# Side-chain replacements in an antibody Fv against a sulfur carrier protein

The target was the molybdopterin synthase sulfur carrier subunit from Desulfosporosinus sp.

Target sequence: MIKVKIQLYAWLEKFTPAGEKIFEIELQLDSTVLDLIAKLNLPAEKVTLIIINGTQQKKKAILRDGDEVKLFPLIAGG

Starting Fv, numbered sequentially along each chain: VH: QVQLVQSGAEVKKPGSSVKVSCKASGYLSSDDAINWVRQAPGQGLEWMGWIIIYDGVPYYNPKFKGRVTITADKSTSTAYMELSSLRSEDTAVYYCARSDESLRLDYWGQGTTVTVSS VL: DIVMTQSPDSLAVSLGERATINCRSSQSLLYSDGDNLLEWYQQKPGQPPKLLIYKASNRFSGVPDRFSGSGSGTDFTLTISSLQAEDVAVYYCFHGDWSSMTFGGGTKVEIK

Backbone model:
């Protein structure tokens, strides 16, 4: 299991269980950003910018323990 | 209502740096970003990057990455843009503009003229 | 990378006549929810830009009815139905997403 710190932006904030902007989540080893999106019940096609530890990444990027992940939505659709 | 007030005009030598401030007054949402857009004399508008003041998260146009640093002071609702290794072609008016979560640039600062000359 | 191409570069129009400005994007700006993510900005001499139109066709608050936007996908038009003296400006089309913001090259509108 790995732990990652998540921050959701704009209308994606509606998809947190407690309405918290920043939270931690546990994932299986070698989970991708896409696996994270699925676990959060986010609409994958509407997540357009992913920043991990200050660097832009793609949905196929593999997450590591302690990663700080920021997700931004597609503007249209919100 | 939001107002954006920028720092005053700067005259700089090539090779130096400039730091422009943009103070937001009025209400900003935690998802609002301050964008930096420049305009060389007689030219069009060029987006440089944005920052979300509330959490200090910047994003840069790759053209400027490595020369531009965008920062914020949440306590004063102020964004800063620092451009290093200045060249004559960096002579421009530098604007800040607020974007909401729909990325509409609805409030603009007055502009800051930066002149780079030897 | 999305390229925004405006035409014409400049336009001279008589007072009260129609001005038409075109913008073409290198990729479709029509998204799955039916919105076209294209905006129009007006910049009068010595002033910062002002938002006129968002989502291709919606007038921003306080924008006069003579301004209208149309188009979908890759081809967009800003129309000024009856040009007024205060409409002398450079007009920019714009596409923005959190990862990329791009202005067109601008169209200067002058009185003929």

All structures and binding effects described here came from computation rather than measurement.

1. The first variant, VH Y59D in CDR-H2, was expected to be a far weaker binder than the starting design. VH Tyr59 had rested against target Leu49 and Gln56 and hydrogen-bonded to the latter, but the variant could not be placed reliably on the target. A short, charged aspartate was probably a poor substitute for a ring offering both nonpolar surface and a hydroxyl.

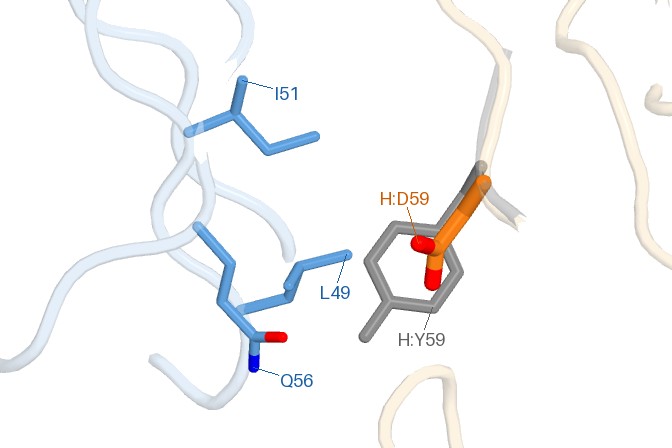
VH Y59D laid onto the earlier design's pose, with the old side chain gray, the new one orange, and target Leu49, Ile51 and Gln56 blue. Here and below, any dashes link polar atoms that lie close in one sampled model; the text counts only contacts that most of the models share.

2. For VH W50F, also in CDR-H2, the predicted effect was strongly negative. VH Trp50 had covered target Leu49 and Phe72, and with phenylalanine the binding geometry became uncertain. Aromatic character alone was apparently insufficient for this hydrophobic patch.

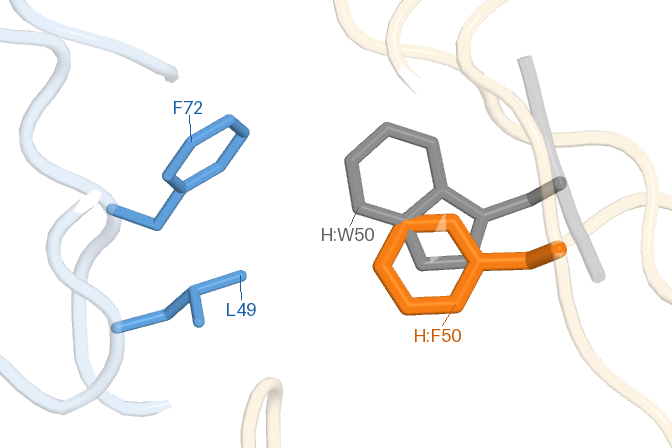
VH W50F beside target Leu49 and Phe72.

3. Another replacement at that position, VH W50N, was expected to hurt greatly. No dependable complex emerged. Asparagine is small and polar, so it presumably could not reproduce the indole's packing against target Leu49 and Phe72.

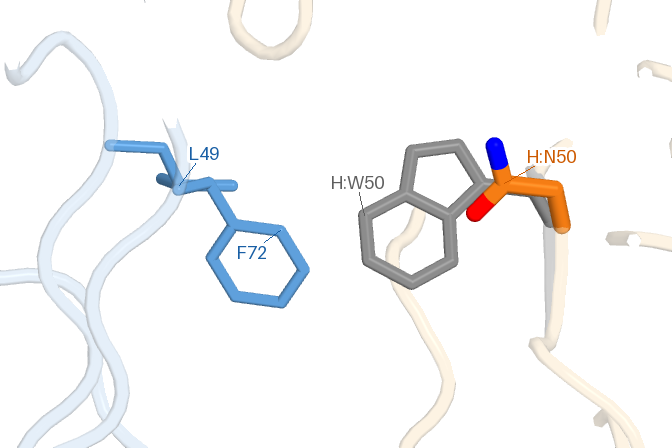
VH W50N laid onto the earlier design's pose, with target Leu49 and Phe72.

4. VL S32D, in CDR-L1, was expected to help, and this variant became the running best. VL Ser32 had made no consistent contact, whereas aspartate formed a salt bridge with target Lys46. The new charge pair seemed to outweigh the loss of packing between VL Trp98 and target Pro73.

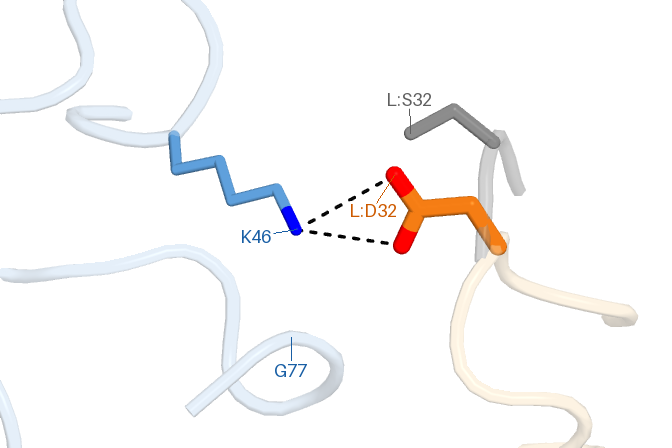
VL S32D with target Lys46 and Gly77.

5. Adding VL D97H in CDR-L3 to the running best had a large negative predicted effect. VL Asp97 had only grazed target Thr48, Pro73 and Ile75, yet the histidine variant had no trustworthy placement. Such light contacts did not explain the size of the loss, although added bulk or lost charge may have mattered.

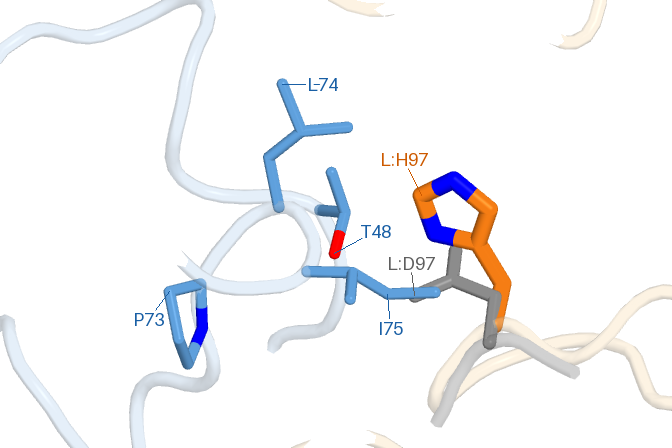
VL D97H near target Thr48, Pro73, Leu74 and Ile75.

6. The variant with VH D31Y in CDR-H1 was expected to be a much weaker binder. VH Asp31 had formed a salt bridge with target Lys21 while lying near the like charge of target Glu13. Tyrosine left the complex poorly defined, suggesting that a bulky, uncharged ring did not suit this charged patch.

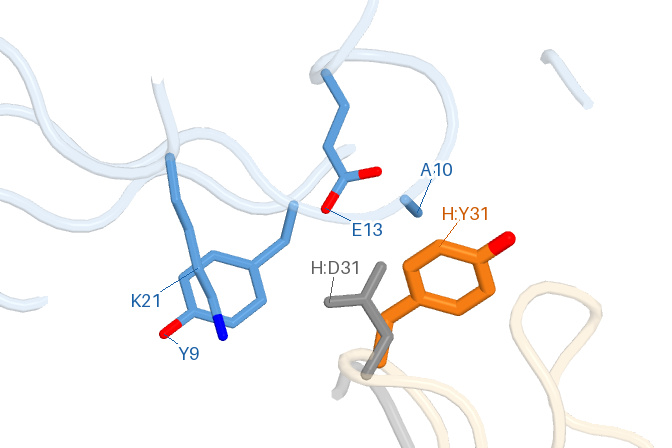
VH D31Y with target Tyr9, Ala10, Glu13 and Lys21.

7. In CDR-L1, VL Y31W was expected to hurt. Tryptophan lay against target Leu74 and Ala76 as tyrosine had, but nearby VL Asp33 lost its packing on target Ala76 and Gly77 and its hydrogen bond to the Gly77 backbone. The larger ring may have kept its own contacts at its neighbor's expense.

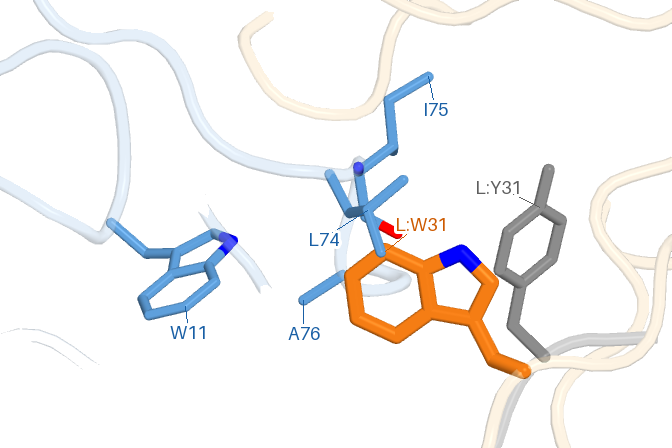
VL Y31W among target Trp11, Leu74, Ile75 and Ala76.

8. The predicted effect of VL W98V in CDR-L3 was sharply negative. VL Trp98 had pressed against target Phe72, and no convincing binding mode was found with valine. Although hydrophobic, valine probably lacked the reach and broad face needed to meet that ring.

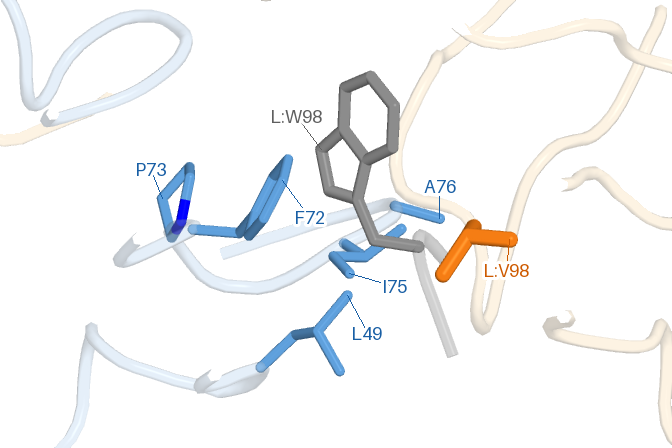
VL W98V with target Leu49, Phe72, Pro73, Ile75 and Ala76.

9. With VL D33L in CDR-L1, the Fv was expected to be a weaker binder. Aspartate had touched target Ala76 and Gly77 and hydrogen-bonded to the Gly77 backbone. Leucine, whose side chain cannot form that bond, found no lasting contact. VL Asp35 gained packing on target Ala76 while VL Tyr31 lost it, an exchange that apparently did not compensate.

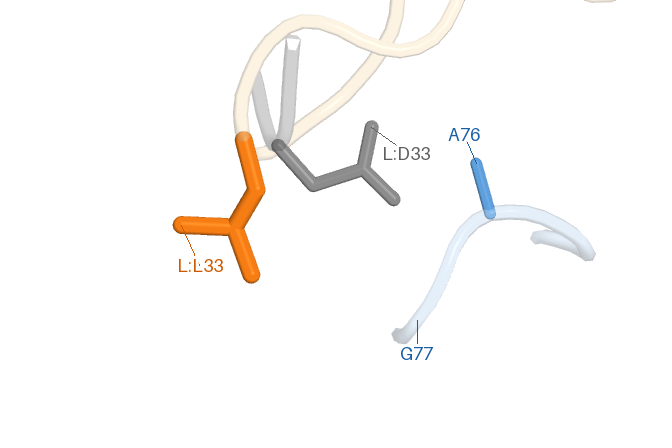
VL D33L beside target Ala76 and Gly77.

10. VL S99R, in CDR-L3, was expected to hurt severely. VL Ser99 had just brushed target Leu49, and with arginine the Fv's position on the target was unresolved. A long, charged side chain may have been hard to accommodate beside that leucine, though the contacts did not establish a cause.

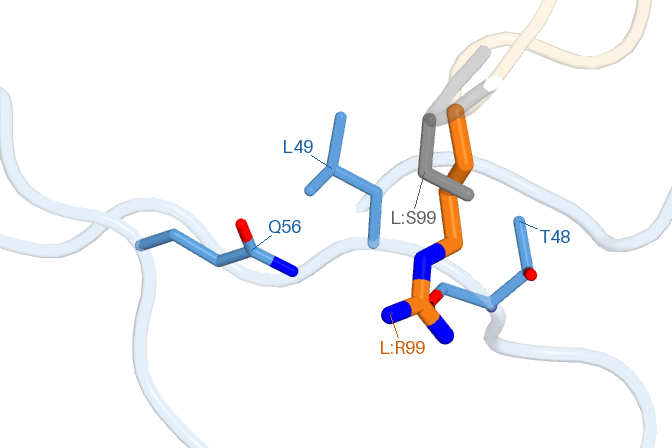
VL S99R near target Thr48, Leu49 and Gln56.

11. The CDR-L1 replacement VL Y31K had a negative predicted effect. Lysine kept tyrosine's contact with target Leu74 but not with Ala76, and VL Asp33 lost its hydrogen bond to target Gly77. Together with the tryptophan result, this suggested that tyrosine's particular shape supported the loop's fit.

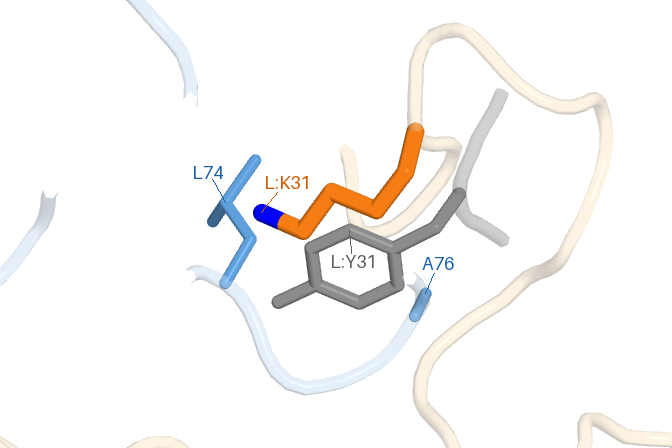
VL Y31K with target Leu74 and Ala76.

12. The variant carrying VL L37Y in CDR-L1 was expected to be a stronger binder and became the running best, retaining VL S32D. Like leucine, tyrosine sat against target Ile75 and Ala76, so the differences lay elsewhere. VL Tyr31 gained packing on target Ile75, VL Asp97 hydrogen-bonded to that residue's backbone, and VH Asp55 packed against target Tyr9. A closer fit around target Ile75 plausibly outweighed the loss of VL Asp33's contacts with target Ala76 and Gly77, including its hydrogen bond.

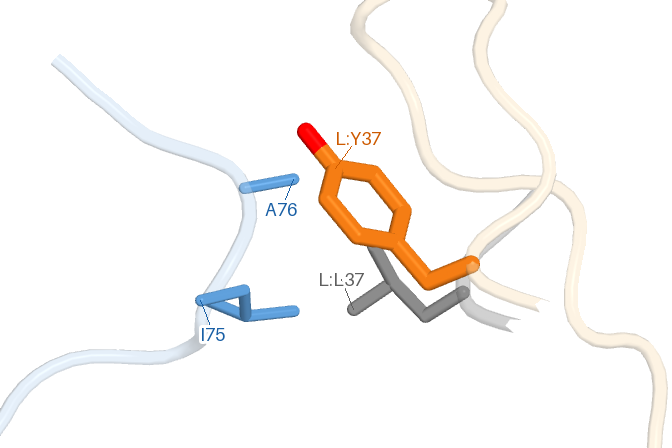
VL L37Y beside target Ile75 and Ala76.

13. On this background, VH I52M in CDR-H2 was expected to hurt. Isoleucine had touched target Tyr9 and Phe72, whereas methionine met only Tyr9. VH Trp50 also lost contact with target Leu49, and the hydrogen bonds from VH Asp31 and VL Asp97 to the target backbone at Ala10 and Ile75 disappeared. Exchanging a branched side chain for a longer, flexible one may have shifted the seating of both chains.

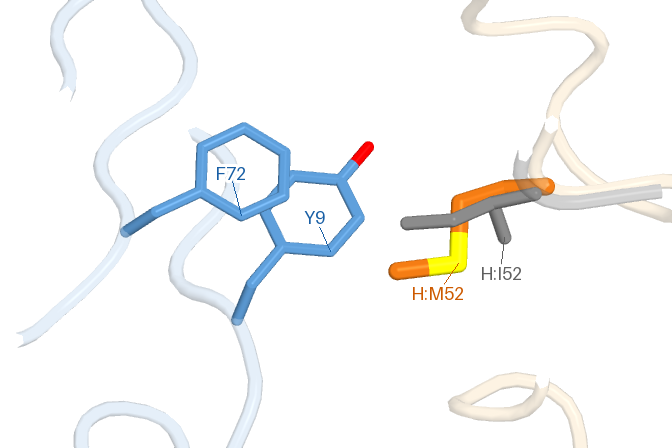
VH I52M with target Tyr9 and Phe72.

14. For VH W50V in CDR-H2, the predicted effect was strongly negative. Tryptophan's packing on target Leu49 and Phe72 gave way to a complex too uncertain to interpret. Smaller aromatic, polar and aliphatic residues had now all fared badly here, pointing to a need for the full indole.

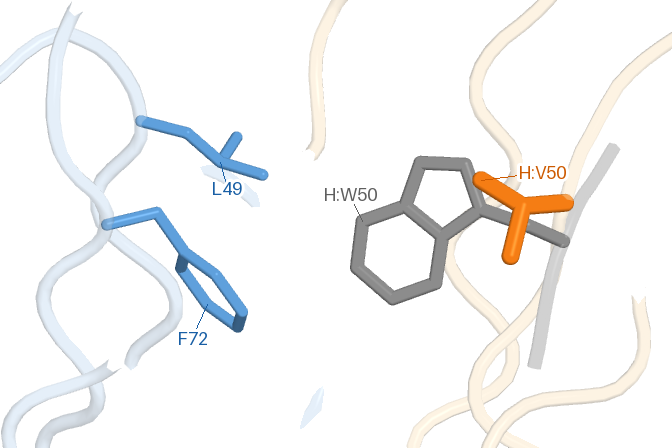
VH W50V beside target Leu49 and Phe72.

15. VH P58K, in CDR-H2, was expected to help and was carried forward in the running best. Proline and lysine each only skimmed target Ile51, so direct contact did not explain the gain. Neighboring VH Val57 gained packing on target Tyr9 and Phe72, while VH Trp50, Ile52 and Asp55 lost packing on target Leu49, Phe72 and Tyr9, respectively. Removing proline's backbone constraint may have let the loop settle differently.

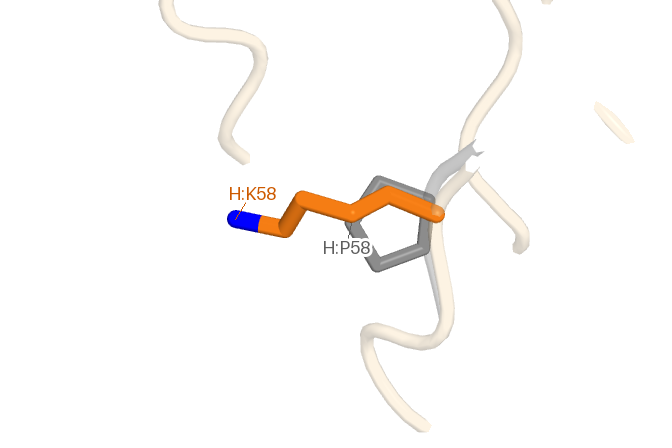
VH P58K, with no target residue near enough to be drawn.

16. The predicted effect of VH D31K in CDR-H1 was roughly neutral, and the running best kept aspartate. Lysine gave up the salt bridge to target Lys21 and the hydrogen bond to the Ala10 backbone, but paired with target Glu13, previously a like charge. Elsewhere, VH Ser30 lost its hydrogen bond to target Lys21 and VH Glu101 came near target Glu13, while VH Asp55 and VL Asp97 gained packing on target Tyr9 and Ile75, respectively. Gains and losses seemed to cancel, with either charge finding a partner.

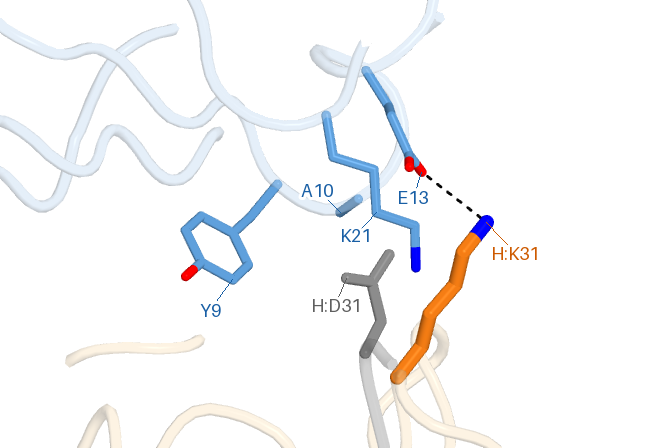
VH D31K with target Tyr9, Ala10, Glu13 and Lys21.

17. VH S102V, in CDR-H3, was expected neither to help nor to hurt appreciably, and it was not retained. Both serine and valine made only glancing contact with target Ile75, so the extra nonpolar surface probably went unused.

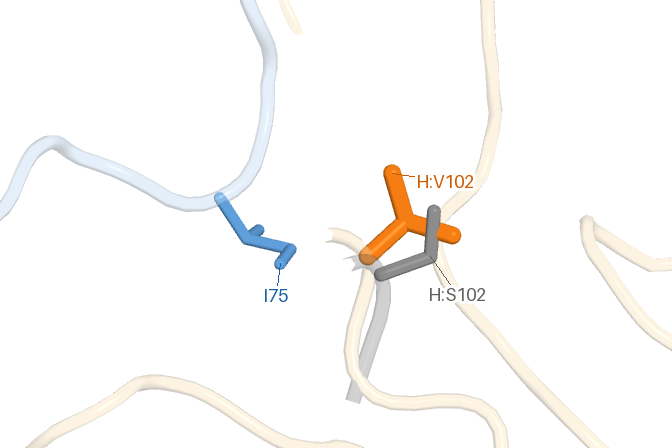
VH S102V near target Ile75.

The best design overall combined VL S32D/L37Y with VH P58K. It was expected to be a far stronger binder than the starting Fv, and its interface was predicted with confidence.

Final sequence: VH: QVQLVQSGAEVKKPGSSVKVSCKASGYLSSDDAINWVRQAPGQGLEWMGWIIIYDGVKYYNPKFKGRVTITADKSTSTAYMELSSLRSEDTAVYYCARSDESLRLDYWGQGTTVTVSS VL: DIVMTQSPDSLAVSLGERATINCRSSQSLLYDDGDNYLEWYQQKPGQPPKLLIYKASNRFSGVPDRFSGSGSGTDFTLTISSLQAEDVAVYYCFHGDWSSMTFGGGTKVEIK

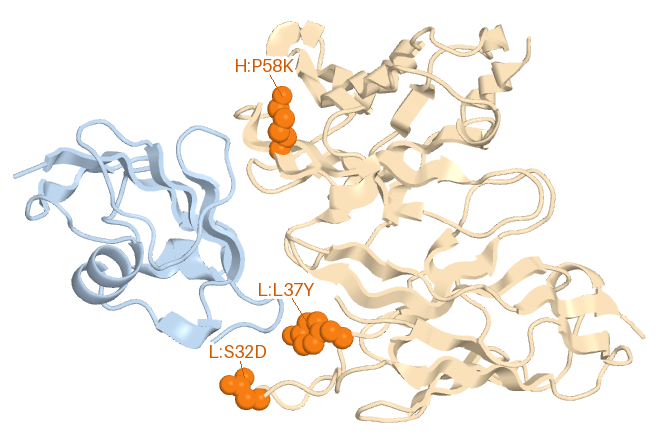
The whole final complex, with the target pale blue, the binder pale orange, and side chains that differ from the start as orange spheres.

The predictions favored large aromatic side chains against the target's hydrophobic strand surface: VH Trp50 and VL Trp98 on target Phe72, and VH Tyr59 on target Leu49 with a hydrogen bond to Gln56. Branched VH Ile52 and Val57 covered target Tyr9. Along the target loop from Leu74 to Ala76, tyrosines were preferred at VL positions 31 and 37, with VH Leu103 adding nonpolar contact.

Among polar contacts, the predictions favored complementary charges: VL Asp32 for target Lys46 and, at VH position 31, either aspartate for target Lys21 or lysine for target Glu13. VH Asp55, which was never varied, hydrogen-bonded to target Gln7 and Tyr9. Lysine was preferred to proline at VH position 58, apparently for an indirect reason.

The predictions argued against shrinking the central aromatics, placing tyrosine at VH position 31 or methionine at VH position 52, and exchanging VL Asp33 for leucine. They also disfavored histidine in place of VL Asp97 and arginine in place of VL Ser99, where light contact with the target did not mean that a larger residue would be tolerated.